# Nanobody substitutions along the strands, helices and loops of a 3'-5' exonuclease

A tyrosine on one of the target's strands lay where the nanobody's framework met its CDR3 loop, with an arginine hydrogen bonding to it and a leucine and an asparagine resting against it. The target was a 3'-5' exonuclease from Eubacteriales, possibly just one domain of it. Nothing here was measured: the complexes were modelled, and each effect on binding was estimated from the computed interface.

Target sequence: MKRVYIDFEMNMPNSKSKRAVFNSDIIAIGAVMYDEKTKNIDKFKSLIRPVSNEELYPHIQELTHISSEELKSAPSYEDVMRKFKKWLGIFSDIKGIYTFG

Starting nanobody: QVQLQESGGGLVQAGGSLRLSCVASGRTISSDMMVWFRQAPGKERKFVAAIFGPLLIYAESVKGRFTISRDNAKNTVHLQMNSLKPEDTAVYYCHSLDFFLKKNYWGKGTQVTVSS

Numbering runs sequentially along each chain and follows no antibody scheme. The tyrosine was target Y98, in a stretch from I94 to F100 that met both framework and CDR3. CDR3 also reached target I6, F8 and V21, while CDR2 faced the helix carrying M81, F84, K85 and L88.

Every substitution was in the binder. Each candidate was compared with the parent, meaning the best design up to that point.

## The target's strands and neighboring helices

K103Y, in CDR3, lowered predicted affinity sharply. The lysine had only grazed target T99, and the candidate could not be placed reliably on the target. So marginal a contact does not explain the loss, though the lysine may have mattered to the loop's shape or charge.

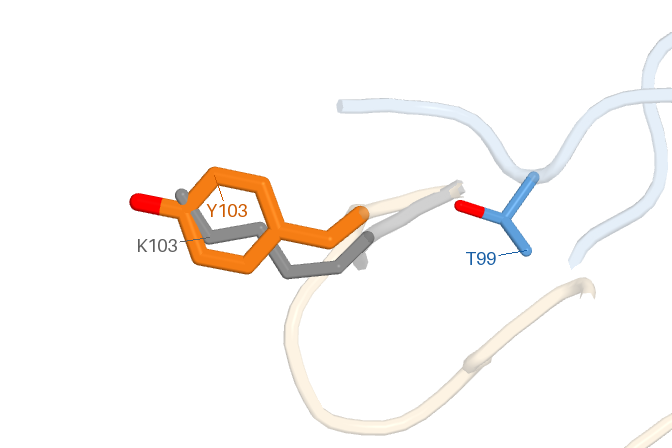
K103Y laid onto the parent's pose near target T99, with the old side chain gray, the new one orange and target residues blue. In every panel, a dashed line is a polar contact in that particular model; the text counts only contacts that most of the models share.

With F52N+F99V, predicted affinity was also far lower. Binder F52 in CDR2 had leaned on target F8, and binder F99 in CDR3 on target I6, F8 and T99. No dependable complex emerged. Removing both rings probably left this greasy patch poorly covered, but their separate effects were unresolved.

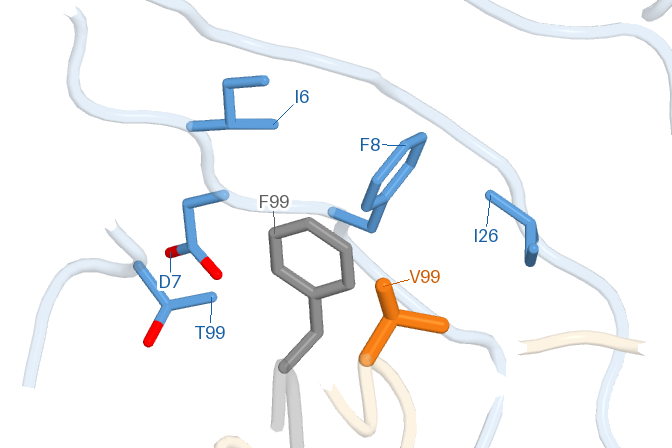
F99V with target I6, D7, F8, I26 and T99.

The CDR3 combination H95M+L97S+N104Y brought another large drop in predicted affinity. Binder H95 and N104 had hydrogen bonded to the backbone of target I97 and T99, respectively, and binder L97 had lain across target I97, Y98 and T99. The new binding mode was uncertain. Methionine cannot reproduce histidine's hydrogen bond, serine offers little nonpolar surface, and tyrosine is much longer than asparagine, so any of them could have contributed.

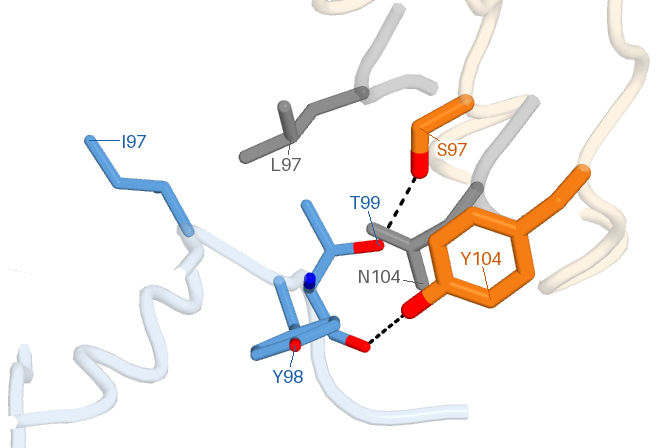
N104Y and L97S beside target I97, Y98 and T99.

F52I+I57F+F100I raised predicted affinity and became the parent. In CDR2, I52 kept target F8 and added M81, while F57 extended its position's reach from target L88 to F84 and K85, although binder L55 lost F84. In CDR3, binder I100 sat against target V21 and F22, where the phenylalanine had met M12 and V21. A better fit among nonpolar surfaces was plausible, but no single substitution could take the credit.

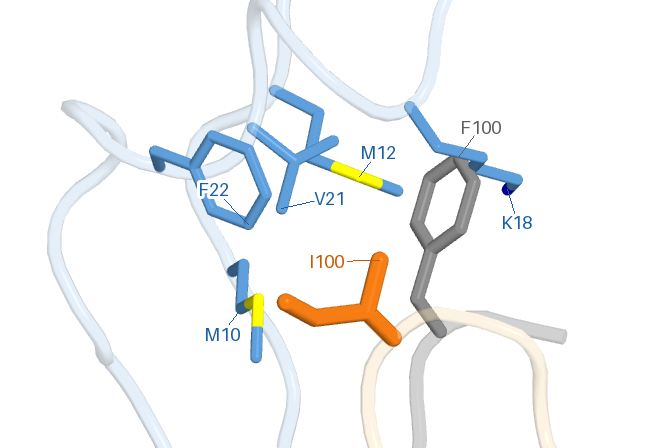
F100I among target M10, M12, K18, V21 and F22.

Predicted affinity was lower for M33W+L56W. In CDR1, M33 had touched target I6, and the tryptophan spread to F8, M81 and F84 as well. CDR2 residue 56 kept its backbone hydrogen bond to target K85. Meanwhile binder I52 traded F8 and M81 for F84, F57 lost F84, and P54 picked up target Y77 and M81. The added bulk seemed to displace existing packing, so a wider reach was not necessarily a better fit.

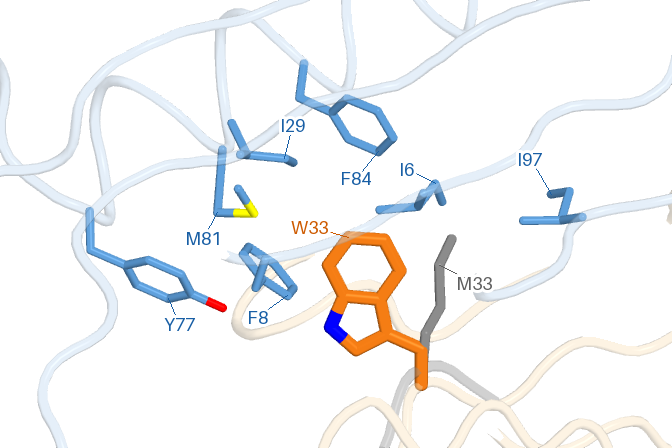
M33W with target residues including I6, F8, M81 and F84.

## CDR3 along the strands

L101I+K103E+N104D gave a much lower predicted affinity. Binder L101 had rested on target K18, K103 had skimmed T99, and N104 had touched Y98 while bonding to the T99 backbone. The candidate had no trustworthy pose. Aspartate lacks asparagine's hydrogen bond donor, and the new acids made the loop more negative, either of which might have hurt.

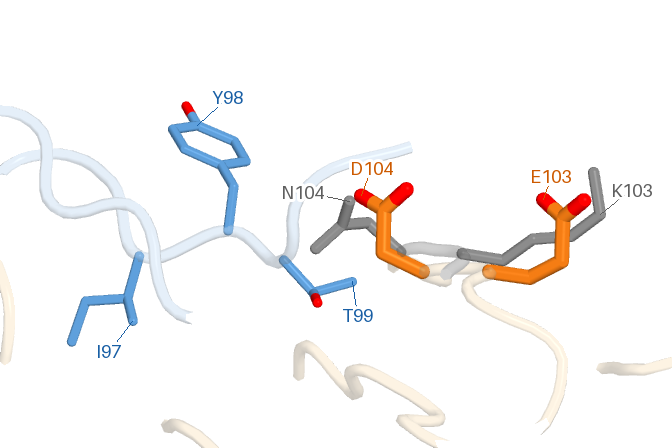
N104D and K103E laid onto the parent's pose beside target I97, Y98 and T99.

For L97W+F99Y+I100Y, predicted affinity fell steeply. In the parent, these binder residues had covered target I97 to T99, the I6 and F8 patch, and V21 and F22, respectively. No convincing arrangement was found for the candidate. Every replacement was larger, which suggested crowding without locating it.

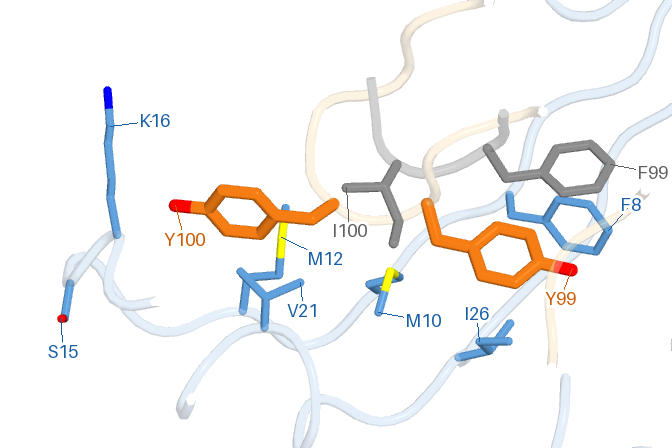
F99Y and I100Y with target residues including F8, M10, M12 and V21.

L55T+F99S+I100F likewise left predicted affinity far below the parent's. Binder L55 in CDR2 had touched target M81, F99 the patch around F8, and I100 the V21 and F22 pair. The new pose was unreliable. Phenylalanine at 100 had been accommodated in the starting design, making the small polar replacements at 55 and 99 the likelier causes.

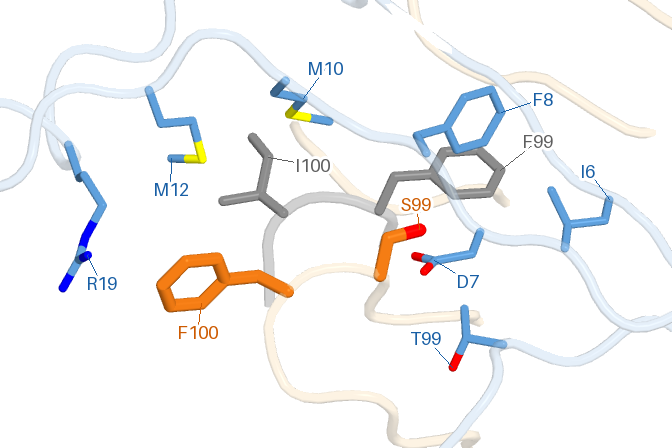
F99S and I100F with target residues including I6, F8, M10, M12 and T99.

## CDR2 and the helix face

F57I left predicted affinity about the same, and the parent was retained. Isoleucine still met target K85 and L88 but no longer reached F84. That contact seemed dispensable here, hinting that the earlier three-way gain owed more to positions 52 or 100.

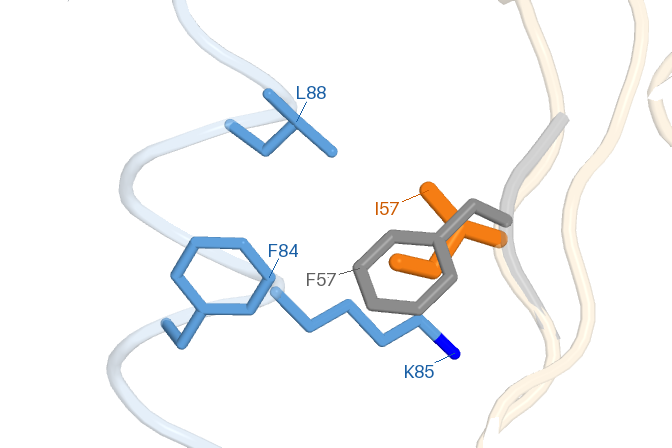
F57I against target F84, K85 and L88.

A large loss of predicted affinity followed L55I+F57V+N104T. Binder I55 kept target M81 and added K85, while V57 gave up F84. T104 stayed on target Y98 but lost the hydrogen bond to the T99 backbone. Elsewhere, binder R45 lost its bond to Y98 and I100 left F22, although binder V35 gained target I97 and the K102 backbone bonded to T99. Since losing F84 had just been tolerated, the disturbed hydrogen bonds were a plausible cause.

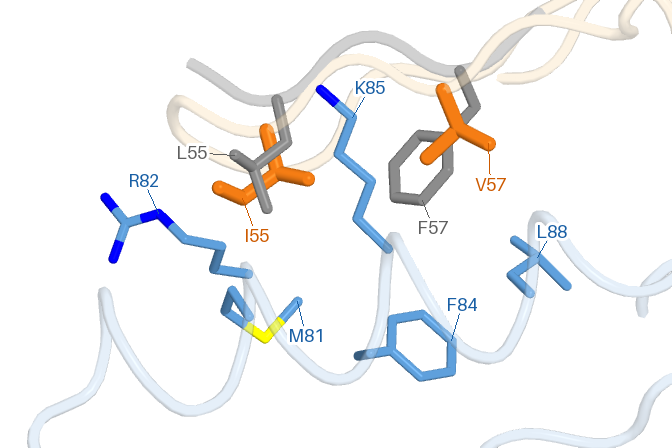
F57V and L55I along target M81, R82, F84, K85 and L88.

I52V+L101F also had a far lower predicted affinity. Binder I52 had spanned target F8 and M81, whereas the shorter valine only brushed M81. In CDR3, L101 had contacted target K18, but phenylalanine found no consistent partner. Both positions lost packing, and either could have been responsible.

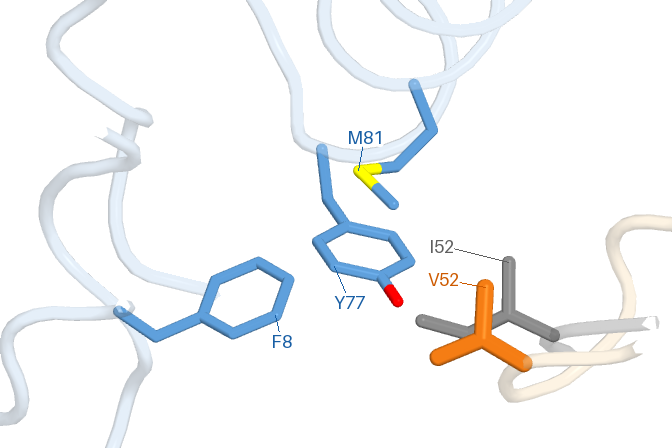
I52V near target F8, Y77 and M81.

## The strand patch, the helices and the adjoining loops

L97W alone cut predicted affinity drastically. The CDR3 leucine had fitted against target I97, Y98 and T99, and with tryptophan no reliable complex formed in the model. Together with the earlier serine-containing candidate, this suggested a space suited to a medium-sized nonpolar side chain.

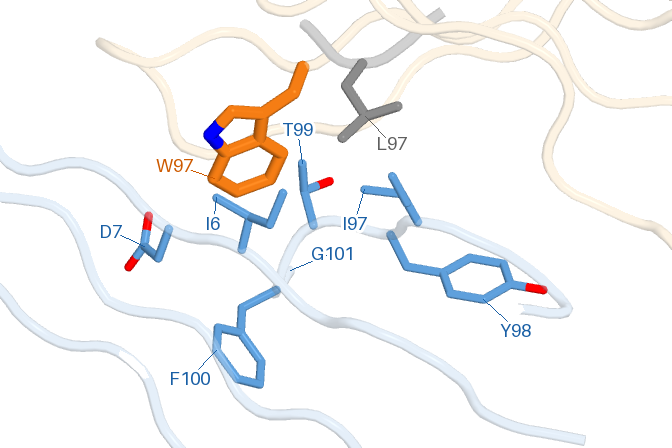
L97W with target residues including I6, D7, I97, Y98 and T99.

Predicted affinity was much lower with D98H+L101Y, both in CDR3. Binder position 98 remained on the fringe of target T99, while position 101 moved from target K18 to V21. Binder M33 lost target I6, I100 lost F22, and K102 lost a hydrogen bond to the F8 backbone. These scattered losses suggested that the loop had shifted.

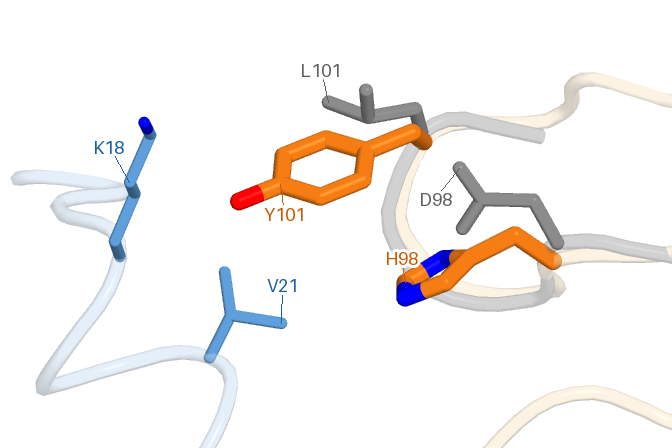
L101Y and D98H near target K18 and V21.

F99L reduced predicted affinity greatly. The binder's ring had lain against target I6, F8 and T99, and the leucine candidate could not be positioned with confidence. Leucine is also hydrophobic, so the flat shape and size of phenylalanine probably mattered.

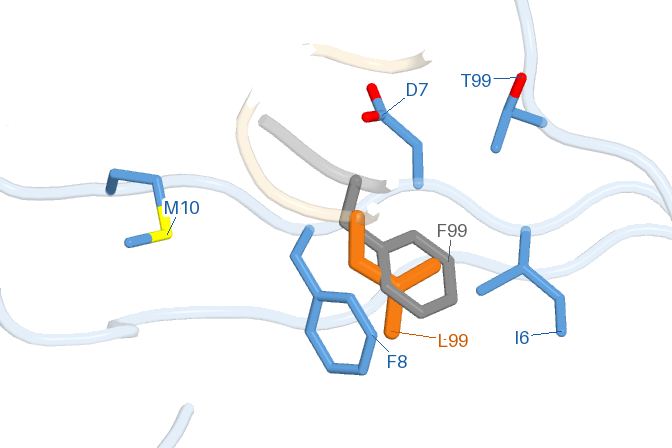
F99L with target I6, D7, F8, M10 and T99.

With F57W, predicted affinity rose, and this candidate became the parent. The CDR2 tryptophan kept target F84, K85 and L88 and added a hydrogen bond to the K85 backbone, while binder I52 lost M81. The indole NH is a donor that phenylalanine and isoleucine both lack, which could explain why those two performed alike and tryptophan did better.

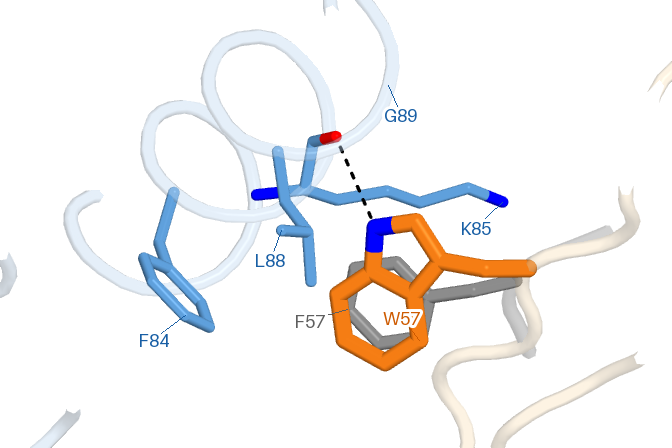
F57W beside target F84, K85, L88 and G89.

L55S sent predicted affinity far lower. In this parent, the CDR2 leucine had nestled against target M81 and K85, but serine scarcely reached M81, and binder I100 also lost V21. Serine was presumably too small and polar to cover the methionine and the lysine's hydrocarbon stem.

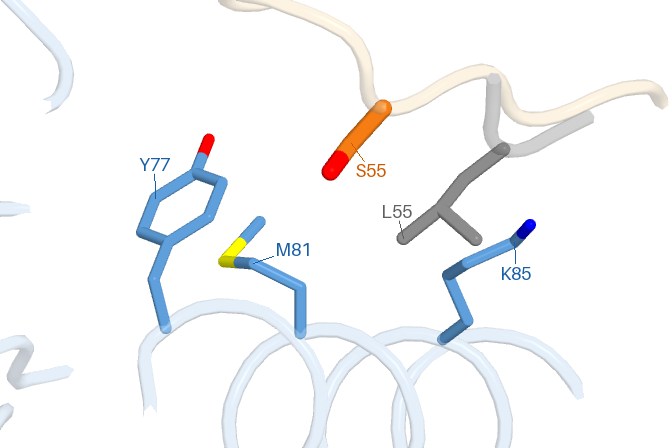
L55S near target Y77, M81 and K85.

F99H produced a steep decline in predicted affinity. The CDR3 phenylalanine's packing on target I6, F8 and T99 gave way to an uncertain pose. Histidine is flat but smaller and more polar, so a ring alone was apparently insufficient. With the leucine result and the combinations containing valine, serine or tyrosine, this pointed to a close fit for phenylalanine itself.

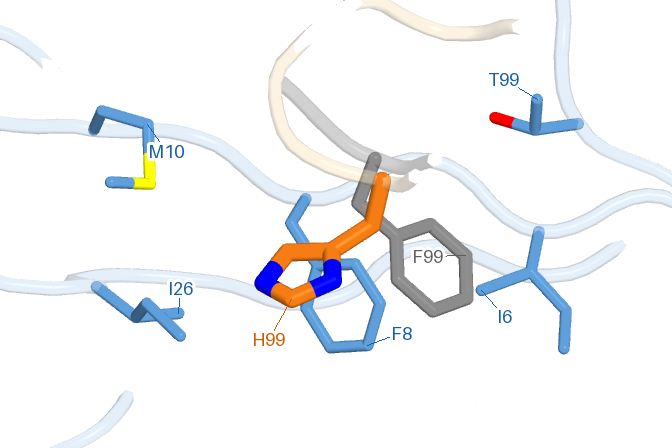
F99H with target I6, F8, M10, I26 and T99.

Predicted affinity was higher for L56F+I100R, which replaced the parent. In CDR2, position 56 kept its backbone hydrogen bond to target K85. In CDR3, I100 had touched target M10 and V21, and arginine kept both, added F22, and hydrogen bonded to the backbone of V21, F22 and S24. Binder I52 lost target F8. Arginine's nonpolar stem and donor-rich tip suited a greasy spot bordered by backbone carbonyls, making it the likelier contributor, although neither substitution was tested alone.

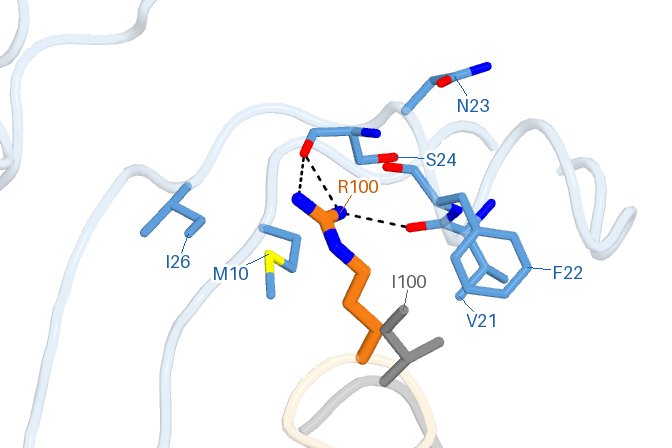
I100R with target M10, V21, F22, N23, S24 and I26.

## What the predictions favored at this site

The best design overall carried F52I+L56F+I57W+F100R relative to the start. Its modelled interface was confident, and its predicted affinity was far higher than the starting nanobody's.

Best design: QVQLQESGGGLVQAGGSLRLSCVASGRTISSDMMVWFRQAPGKERKFVAAIIGPLFWYAESVKGRFTISRDNAKNTVHLQMNSLKPEDTAVYYCHSLDFRLKKNYWGKGTQVTVSS

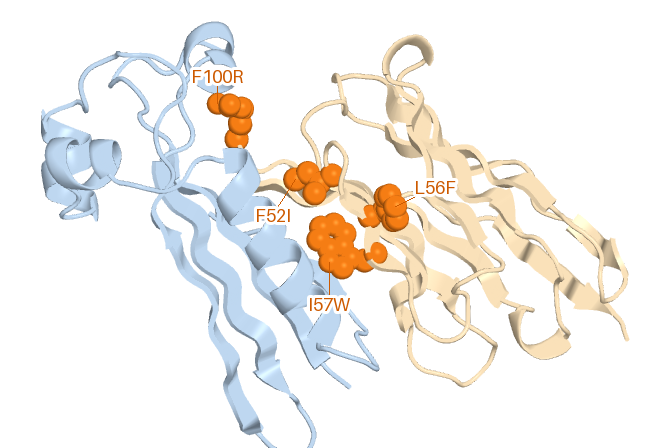
The whole final complex, with the target pale blue, the binder pale orange and side chains differing from the start as orange spheres.

On the strands, the predictions favored phenylalanine at binder 99 over target I6 and F8, and leucine at binder 97 over target I97 to T99. Binder H95 and N104 supplied hydrogen bonds to the target backbone, though they were only changed in combinations. Framework F37, E44, R45 and F47 held target I94 to Y98, and binder K102 formed a salt bridge with target D7, but none of these was varied.

On the helix, the models preferred leucine at binder 55 against target M81 and K85, and tryptophan at 57 for packing plus a hydrogen bond. Isoleucine at 52 and phenylalanine at 56 had support only from combinations. So did arginine at 100, which paired nonpolar contact with bonds to the backbone around target V21 to S24.

The predictions argued against replacing binder F99, enlarging L97, putting a small polar residue at 55, or swapping K103 for tyrosine despite its slight contact. Added bulk at 33 and changes at 101 were also suspect, though never isolated. Overall, they favored keeping the close nonpolar fit on the strands and adding side chains at its edges that both packed and hydrogen bonded to the target's backbone.